# Mutating a nanobody against UPF0235 protein D4R76_03440

The nanobody covered a largely hydrophobic surface of UPF0235 protein D4R76_03440 from Methylococcaceae. This surface comprised the target's N-terminal loop and first strand, neighbouring strands, a helix and the C-terminal loop, with several arginines around the rim.

Target sequence: MIRPLDVLVFNIHVQPRASRDEVSGIHGGRIKIRITAPPVDGKANDHLTQFLASEFKVSKRQVVLISGETGRDKRFRIQDPLVIPMWLSDALRQGFIVASK

Starting nanobody: QVQLQESGGGLVQAGGSLRLSCAASERLSSFYVMGWFRQGPGKEREFAAAIDLVYGVTYYADSVKGRFTISRDNDKNTVYLQMNSLKPDDTAVYYCAAQKEYVFGQAGNPNEYDYWGQGTQVTVSS

A model of the two together, with the target as the first chain:
Amino acid sequence: MIRPLDVLVFNIHVQPRASRDEVSGIHGGRIKIRITAPPVDGKANDHLTQFLASEFKVSKRQVVLISGETGRDKRFRIQDPLVIPMWLSDALRQGFIVASK
Amino acid sequence: QVQLQESGGGLVQAGGSLRLSCAASERLSSFYVMGWFRQGPGKEREFAAAIDLVYGVTYYADSVKGRFTISRDNDKNTVYLQMNSLKPDDTAVYYCAAQKEYVFGQAGNPNEYDYWGQGTQVTVSS
Repeated sequence: MIRPLDVLVFNIHVQPRASRDEVSGIHGGRIKIRITAPPVDGKANDHLTQFLASEFKVSKRQVVLISGETGRDKRFRIQDPLVIPMWLSDALRQGFIVASK
Repeated sequence: QVQLQESGGGLVQAGGSLRLSCAASERLSSFYVMGWFRQGPGKEREFAAAIDLVYGVTYYADSVKGRFTISRDNDKNTVYLQMNSLKPDDTAVYYCAAQKEYVFGQAGNPNEYDYWGQGTQVTVSS
């Protein structure tokens, strides 16, 4: 039985001053996210929180910055995500190789 | 208090097989990920295999792909590691571990595991 996901934690590498907000890839277990906000930590963190809330269809209070308040490597928690974005569902299958017998 | 107990280790000839078991003191549904790590002589603890208990996705270190299979039995609160085609380099203490929180992309990171067993020795002779 697969139970609902109550909490999701992931590590992000953020690139500010991008032309648009987007998930640009996954490398080394980090989700690479480009955002339009300037590299001022308070603004970048708030912008990233809003982006994640929109992607998971949750309120901002369900998106919590756990670590990385300064710097580009950040850890976020999403409480009770209502949807799993396609880029994440695809990534959950990345490296999924059921060992051949 | 969560307890994980490994069993099934021992001495085996190269090319042989062993099945490790990890019995949990709670139902498996209370964890999000369970995994196996190993530490060989003079080496750092390294990832071997893990299973995502939410989506059923399995992960394997490149060194064990095709030879090791992780599986579970929810009724027995137990996770298994079937190890086939064993090599001397597989000699290690094997540890079972569990994550209480789902951390994406970190099934291979020992620092993300909250609970650890005491380990079971696997020795592969040539």

All structures and binding outcomes here are computer predictions, not measurements. Residues are numbered sequentially along each chain, not by an antibody scheme, and belong to the nanobody unless marked as the target's.

Initially, CDR1 lay against target R3 and L5, and CDR2 reached target L92. CDR3 paired with the backbone of target V9 and formed salt bridges from E101 to target R77 and from E112 to target R75. Each round mutated the current lead, at first the starting nanobody, and only mutations that improved on it were carried forward.

## Round 1: S29D+F104L

S29D+F104L was predicted to bind more weakly than the starting nanobody. In CDR1, S29 had made a backbone hydrogen bond to target R3. In CDR3, F104 had paired with the target V9 backbone and nestled among target I26, I31, L88, A91 and L92. Leucine may fill that hydrophobic pocket less well, but the variant could not be placed reliably.

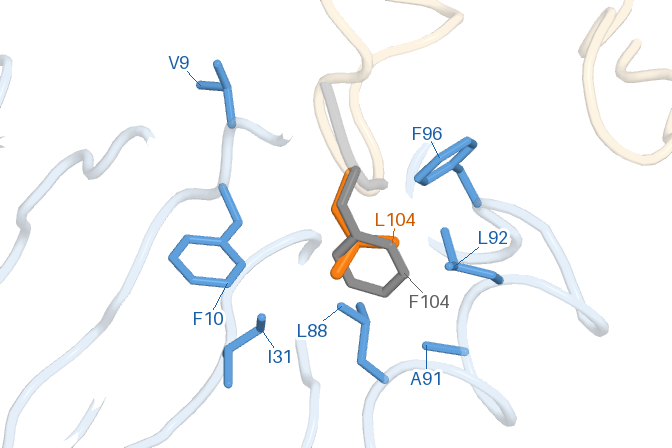
F104L near target V9, I31, L88 and L92, with the old side chain gray, the new one orange and target residues blue. These views use one predicted model apiece and draw its polar contacts as dashes; the discussion ignores those that don't recur across predictions.

## Round 2: V103Y+F104L

Predicted binding was also weaker for V103Y+F104L. V103 had rested on target V9, so this pair enlarged one CDR3 side chain while shrinking its neighbour. No dependable complex emerged, and although F104L was common to both rounds, neither tested it alone.

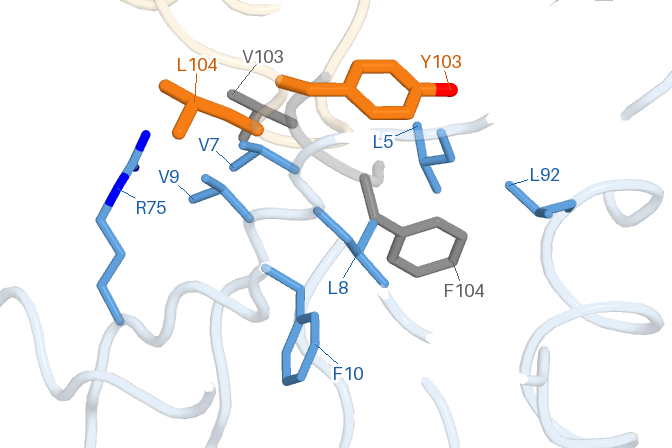
V103Y+F104L laid onto the earlier design's pose, near target L8, V9, F10 and L92.

## Round 3: S30A+Y32L

The CDR1 pair S30A+Y32L was predicted to bind more weakly. S30 had only grazed target R3, whereas Y32 had lain against target R3 and L5. Losing the aromatic ring was a plausible cause, though the new contacts could not be determined.

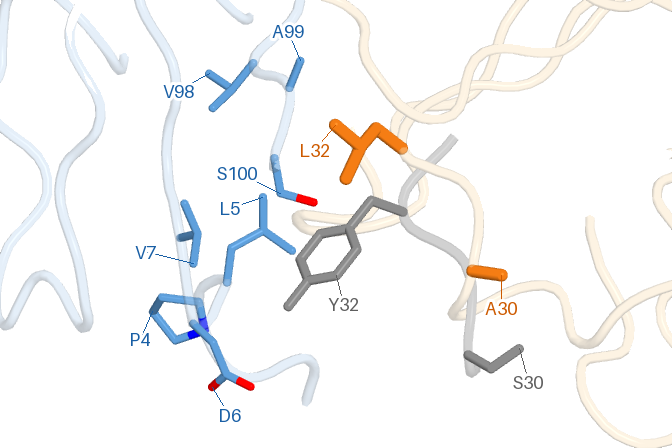
S30A+Y32L near target P4, L5, D6 and V7.

## Round 4: S30R+Y55F

S30R+Y55F was predicted to bind more tightly and became the current lead. R30 brushed target R3 as serine had, and F55 in CDR2 kept the tyrosine's contact with target L92. Nearby, L53 gained a backbone-to-backbone hydrogen bond with target R3, and V54 settled against target L5. Removing a hydroxyl may suit this nonpolar patch, but neither mutation could be credited separately.

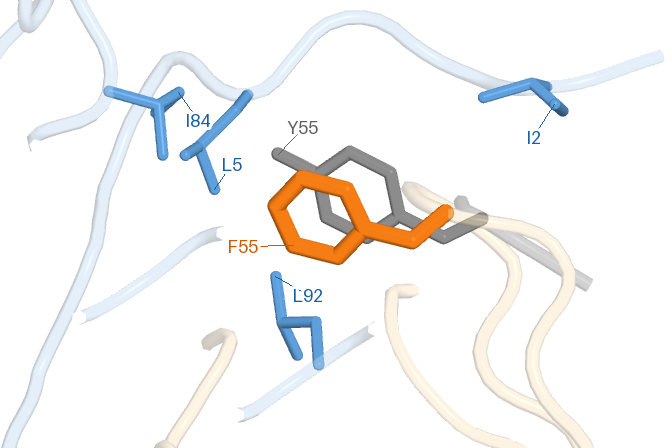
Y55F beside target I2, L5, I84 and L92.

## Round 5: F55P+G105Y

With F55P+G105Y, predicted binding became far weaker than the current lead's, and the binding mode was unresolved. Proline removed the ring that had met target L92. Tyrosine added bulk in CDR3 where G105 had skimmed target G29, F96, I97 and V98, perhaps with little room to spare.

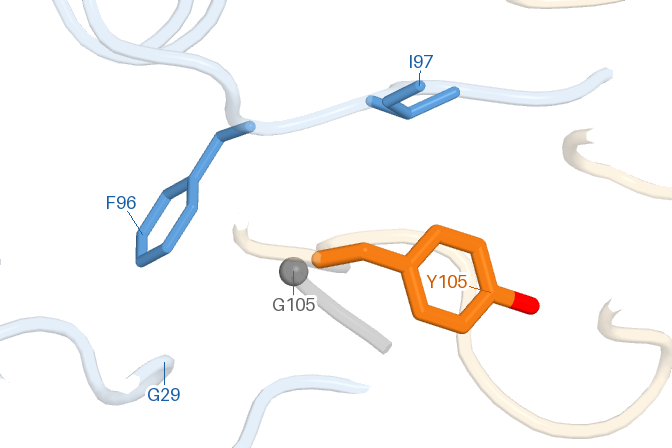
G105Y beside target G29, F96 and I97.

## Round 6: V54W+E112W

V54W+E112W was predicted to bind much more weakly. V54 had fitted against target R3 and L5, and E112 had paired with target R75. Tryptophan could have crowded the first site and cannot form a salt bridge at the second, but no trustworthy structure distinguished these effects.

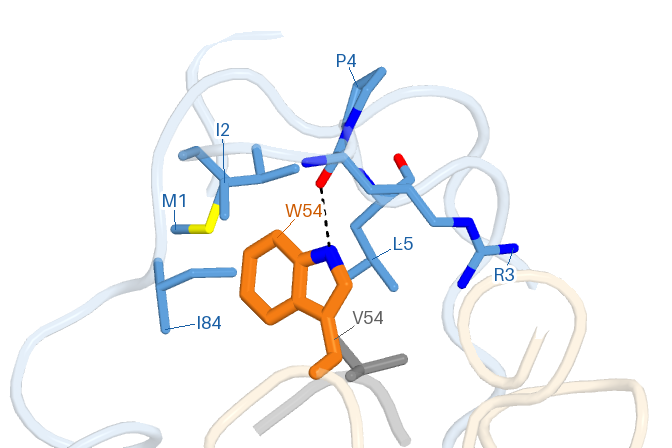
V54W near target I2, R3, P4 and L5.

## Round 7: Y32F+F104L

The model had Y32F+F104L binding far more weakly. In the current lead, Y32 hydrogen-bonded to target R3 and D6, and phenylalanine lacks its hydroxyl. Leucine again removed the ring from the hydrophobic pocket. Either loss could have mattered, and the variant's position remained uncertain.

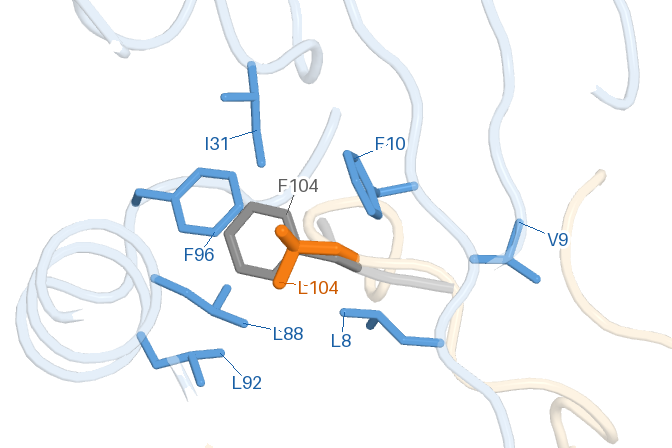
F104L among target L8, F10, I31, L88 and L92.

## Round 8: F55Y+F104W

F55Y+F104W was also predicted to bind far more weakly, with no credible arrangement of the two chains. It restored the hydroxyl beside target L92 and enlarged the ring at position 104. Tryptophan may be too large for the space between target I26, I31 and the helix.

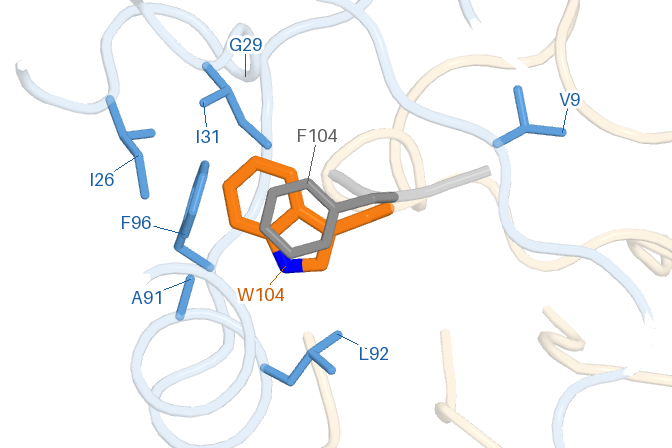
F104W near target I26, I31, A91 and L92.

## Round 9: Y102H+N109T

For the CDR3 pair Y102H+N109T, much weaker binding was predicted. Y102 had covered target L5 and L8 while pairing with the target V9 backbone; N109 had scarcely reached target V98. The smaller, more polar histidine probably suited those leucines poorly, although no reliable complex was available to check this.

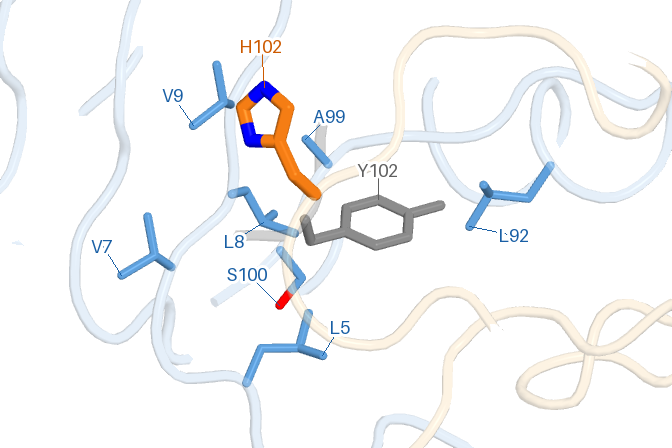
Y102H near target L5, L8, V9 and L92.

## Round 10: S29N+G108F

S29N+G108F was predicted to bind far more weakly and could not be positioned with confidence. The bond from S29 to target R3 involved backbone, and G108 in CDR3 had made only marginal contact with target V98. These contacts did not explain the drop, though replacing glycine can restrict a loop's shape.

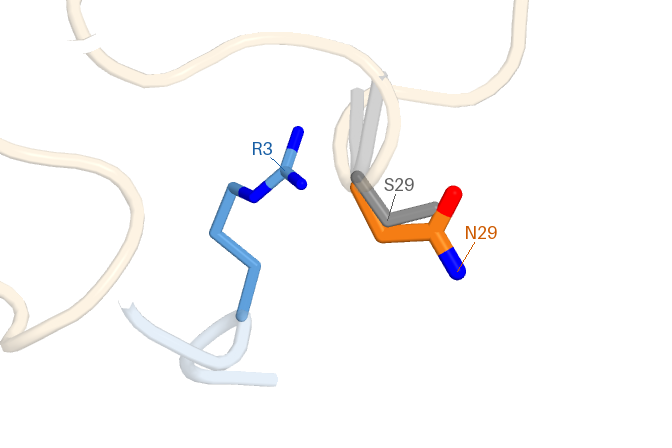
S29N laid onto the earlier design's pose, beside target R3.

## Round 11: R30S+Y59K

Far weaker binding was predicted for R30S+Y59K. R30 had been peripheral to target R3, while Y59 in CDR2 had leaned on target G95 and F96. A charged lysine may be unwelcome on that nonpolar loop, but the complex was too uncertain to separate this from the reversion at position 30.

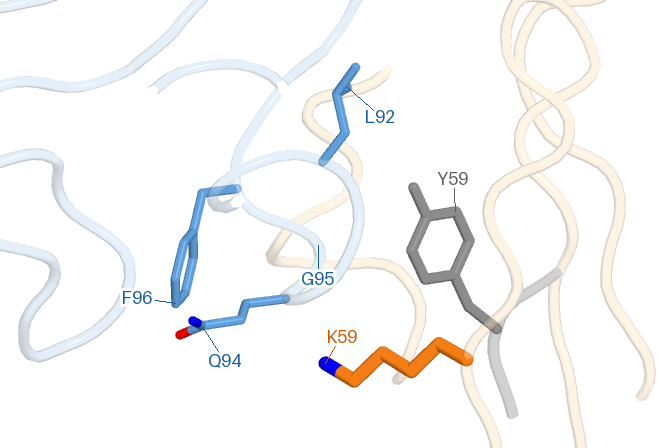
Y59K near target Q94, G95 and F96.

## Round 12: Y32T+F104N

Y32T+F104N was predicted to bind much more weakly, with no well-defined interface. Threonine is probably too short to reproduce the hydrogen bonds from Y32 to target R3 and D6. Asparagine offered a small polar amide to the hydrophobic pocket that F104 had occupied.

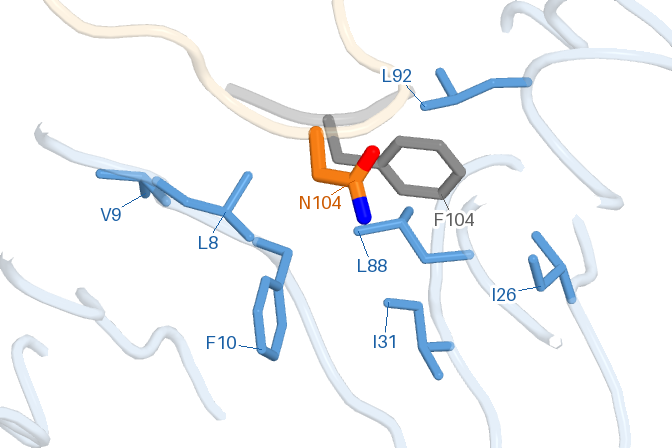
F104N laid onto the earlier design's pose, among target I26, I31, L88 and L92.

## Round 13: F55Y+G108L

F55Y+G108L was predicted to bind more weakly. Y55 kept target L92 and added target I2 and R93, while L108 met target I97. Elsewhere, Y32 bonded to the target D6 backbone, V57 reached target G95 and F104 reached target F10, but L53 lost its backbone bond to target R3. The added contacts brought no net benefit, for reasons that remained unclear.

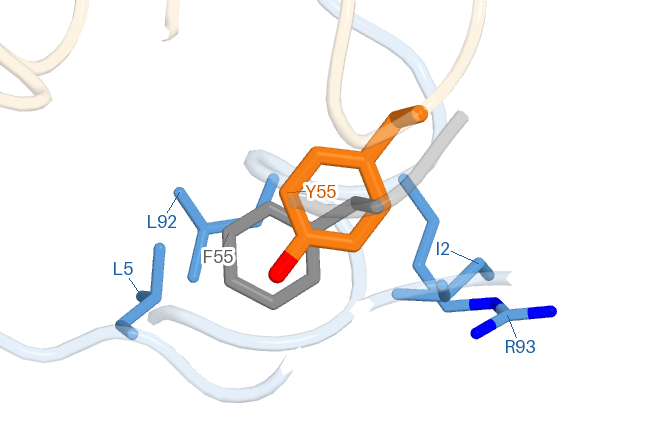
F55Y beside target I2, L5, L92 and R93.

## Round 14: F104V

On its own, F104V was predicted to bind more weakly. Valine kept the backbone pairing with target V9 and touched target L8, F10 and L88, but no longer reached target I26, I31, A91 or L92. Q106 gained a hydrogen bond to the target G29 backbone, and L53 lost its bond to target R3. This suggested that the pocket favors phenylalanine's size and shape, beyond hydrophobicity alone.

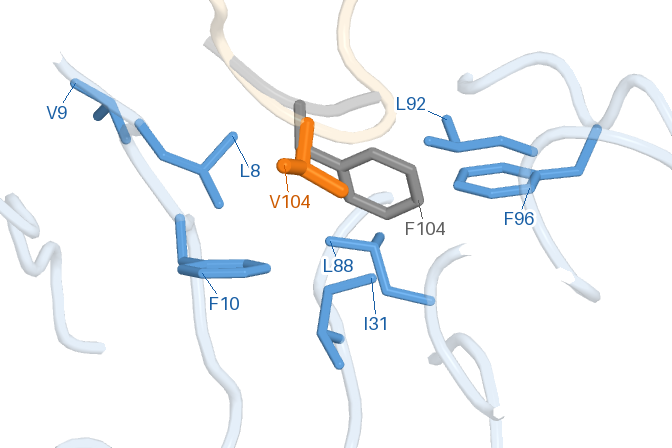
F104V among target V9, F10, I31, L88 and L92.

## Round 15: F31L+V57P

Tighter binding was predicted for F31L+V57P, which became the current lead. In CDR1, L31 made a backbone hydrogen bond to target R3, which F31 had merely brushed, while Y32 and L53 lost their interactions with that arginine. P57, like valine, hardly touched target L92. Proline may have stiffened CDR2, but the contacts did not clearly account for the gain.

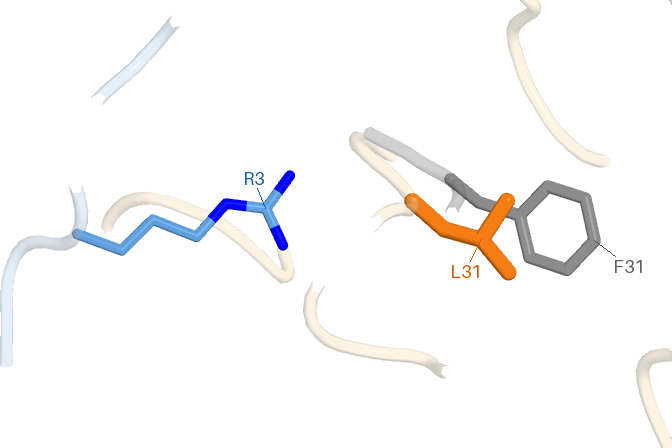
F31L beside target R3.

## Round 16: Y32F+F104R

Y32F+F104R was predicted to bind far more weakly than the new lead, and its placement was unreliable. Y32 had lain against target L5 and hydrogen-bonded to target D6, a bond that phenylalanine's side chain cannot make. Arginine brought a charge to the hydrophobic pocket, where burial would probably be costly.

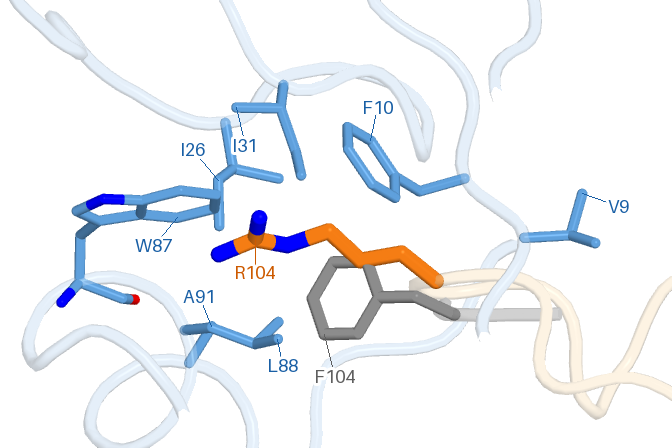
F104R laid onto the earlier design's pose, near target I26, I31, L88 and A91.

## Round 17: Y59M

The single mutation Y59M was predicted to bind more tightly and was carried forward. Y59 had by now only skirted target G95, F96 and I97, whereas methionine sat against target G95 and I97. P57 also gained contact with target R93, Q94 and G95, although F55 lost target I84. A flexible, nonpolar side chain apparently let CDR2 fit this loop more closely.

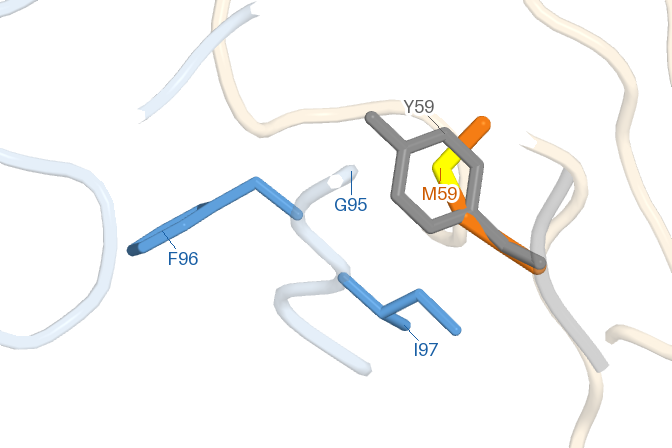
Y59M beside target G95, F96 and I97.

## Round 18: V54I+P57L

V54I+P57L was predicted to bind far more weakly. I54 kept valine's contacts with target R3 and L5, but L57 met target L92 and F96 instead of R93, Q94 and G95. D52 gained target F96, while M59 lost target G95, Y102 lost target L92 and F104 lost target F96. The shifts suggested that proline had helped seat CDR2, although V54I may have contributed.

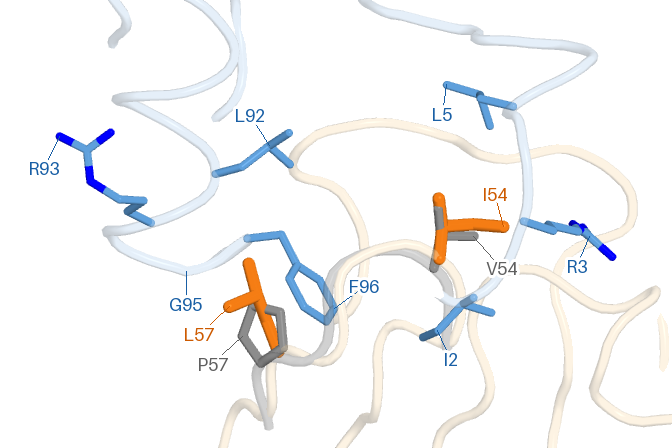
V54I+P57L near target R3, L5, L92, R93 and F96.

## The final design

The best design, from round 17, carried S30R+F31L+Y55F+V57P+Y59M. It was predicted to bind far more tightly than the starting nanobody, with a confidently modelled interface.

Final nanobody: QVQLQESGGGLVQAGGSLRLSCAASERLSRLYVMGWFRQGPGKEREFAAAIDLVFGPTMYADSVKGRFTISRDNDKNTVYLQMNSLKPDDTAVYYCAAQKEYVFGQAGNPNEYDYWGQGTQVTVSS

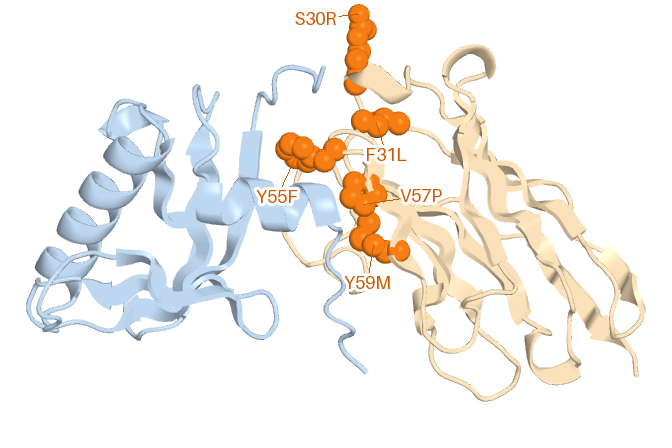
The final complex, with the target pale blue, the nanobody pale orange and side chains that differ from the start as orange spheres.

## What the predictions favor

The predictions favored an unchanged CDR3 core. Y102 and F104 paired with the target V9 backbone, Y102 covered target L5, L8 and L92, and F104 filled the pocket lined by target F10, I26, I31, L88, A91, L92 and F96. Every variant replacing F104 was predicted to bind more weakly, though only valine was tested alone. Acidic E101 and E112 complemented target R77 and R75, but their individual contributions were not isolated.

In CDR2, the predictions favored nonpolar side chains: V54 against target R3 and L5, F55 against target L5 and L92, and P57 and M59 along the target stretch from R93 to I97, which framework residue F47 also touched. Y59M was the only gain traced to a single mutation. In CDR1, the best design kept backbone hydrogen bonds from S29 and L31 to target R3, and a tyrosine at position 32 bonded to target D6.

The predictions argued against smaller, larger or polar replacements for F104. On evidence from paired mutations only, they also disfavored replacing Y32, Y102 or P57, adding bulk at V54, G105 or G108, and placing a positive charge at position 59.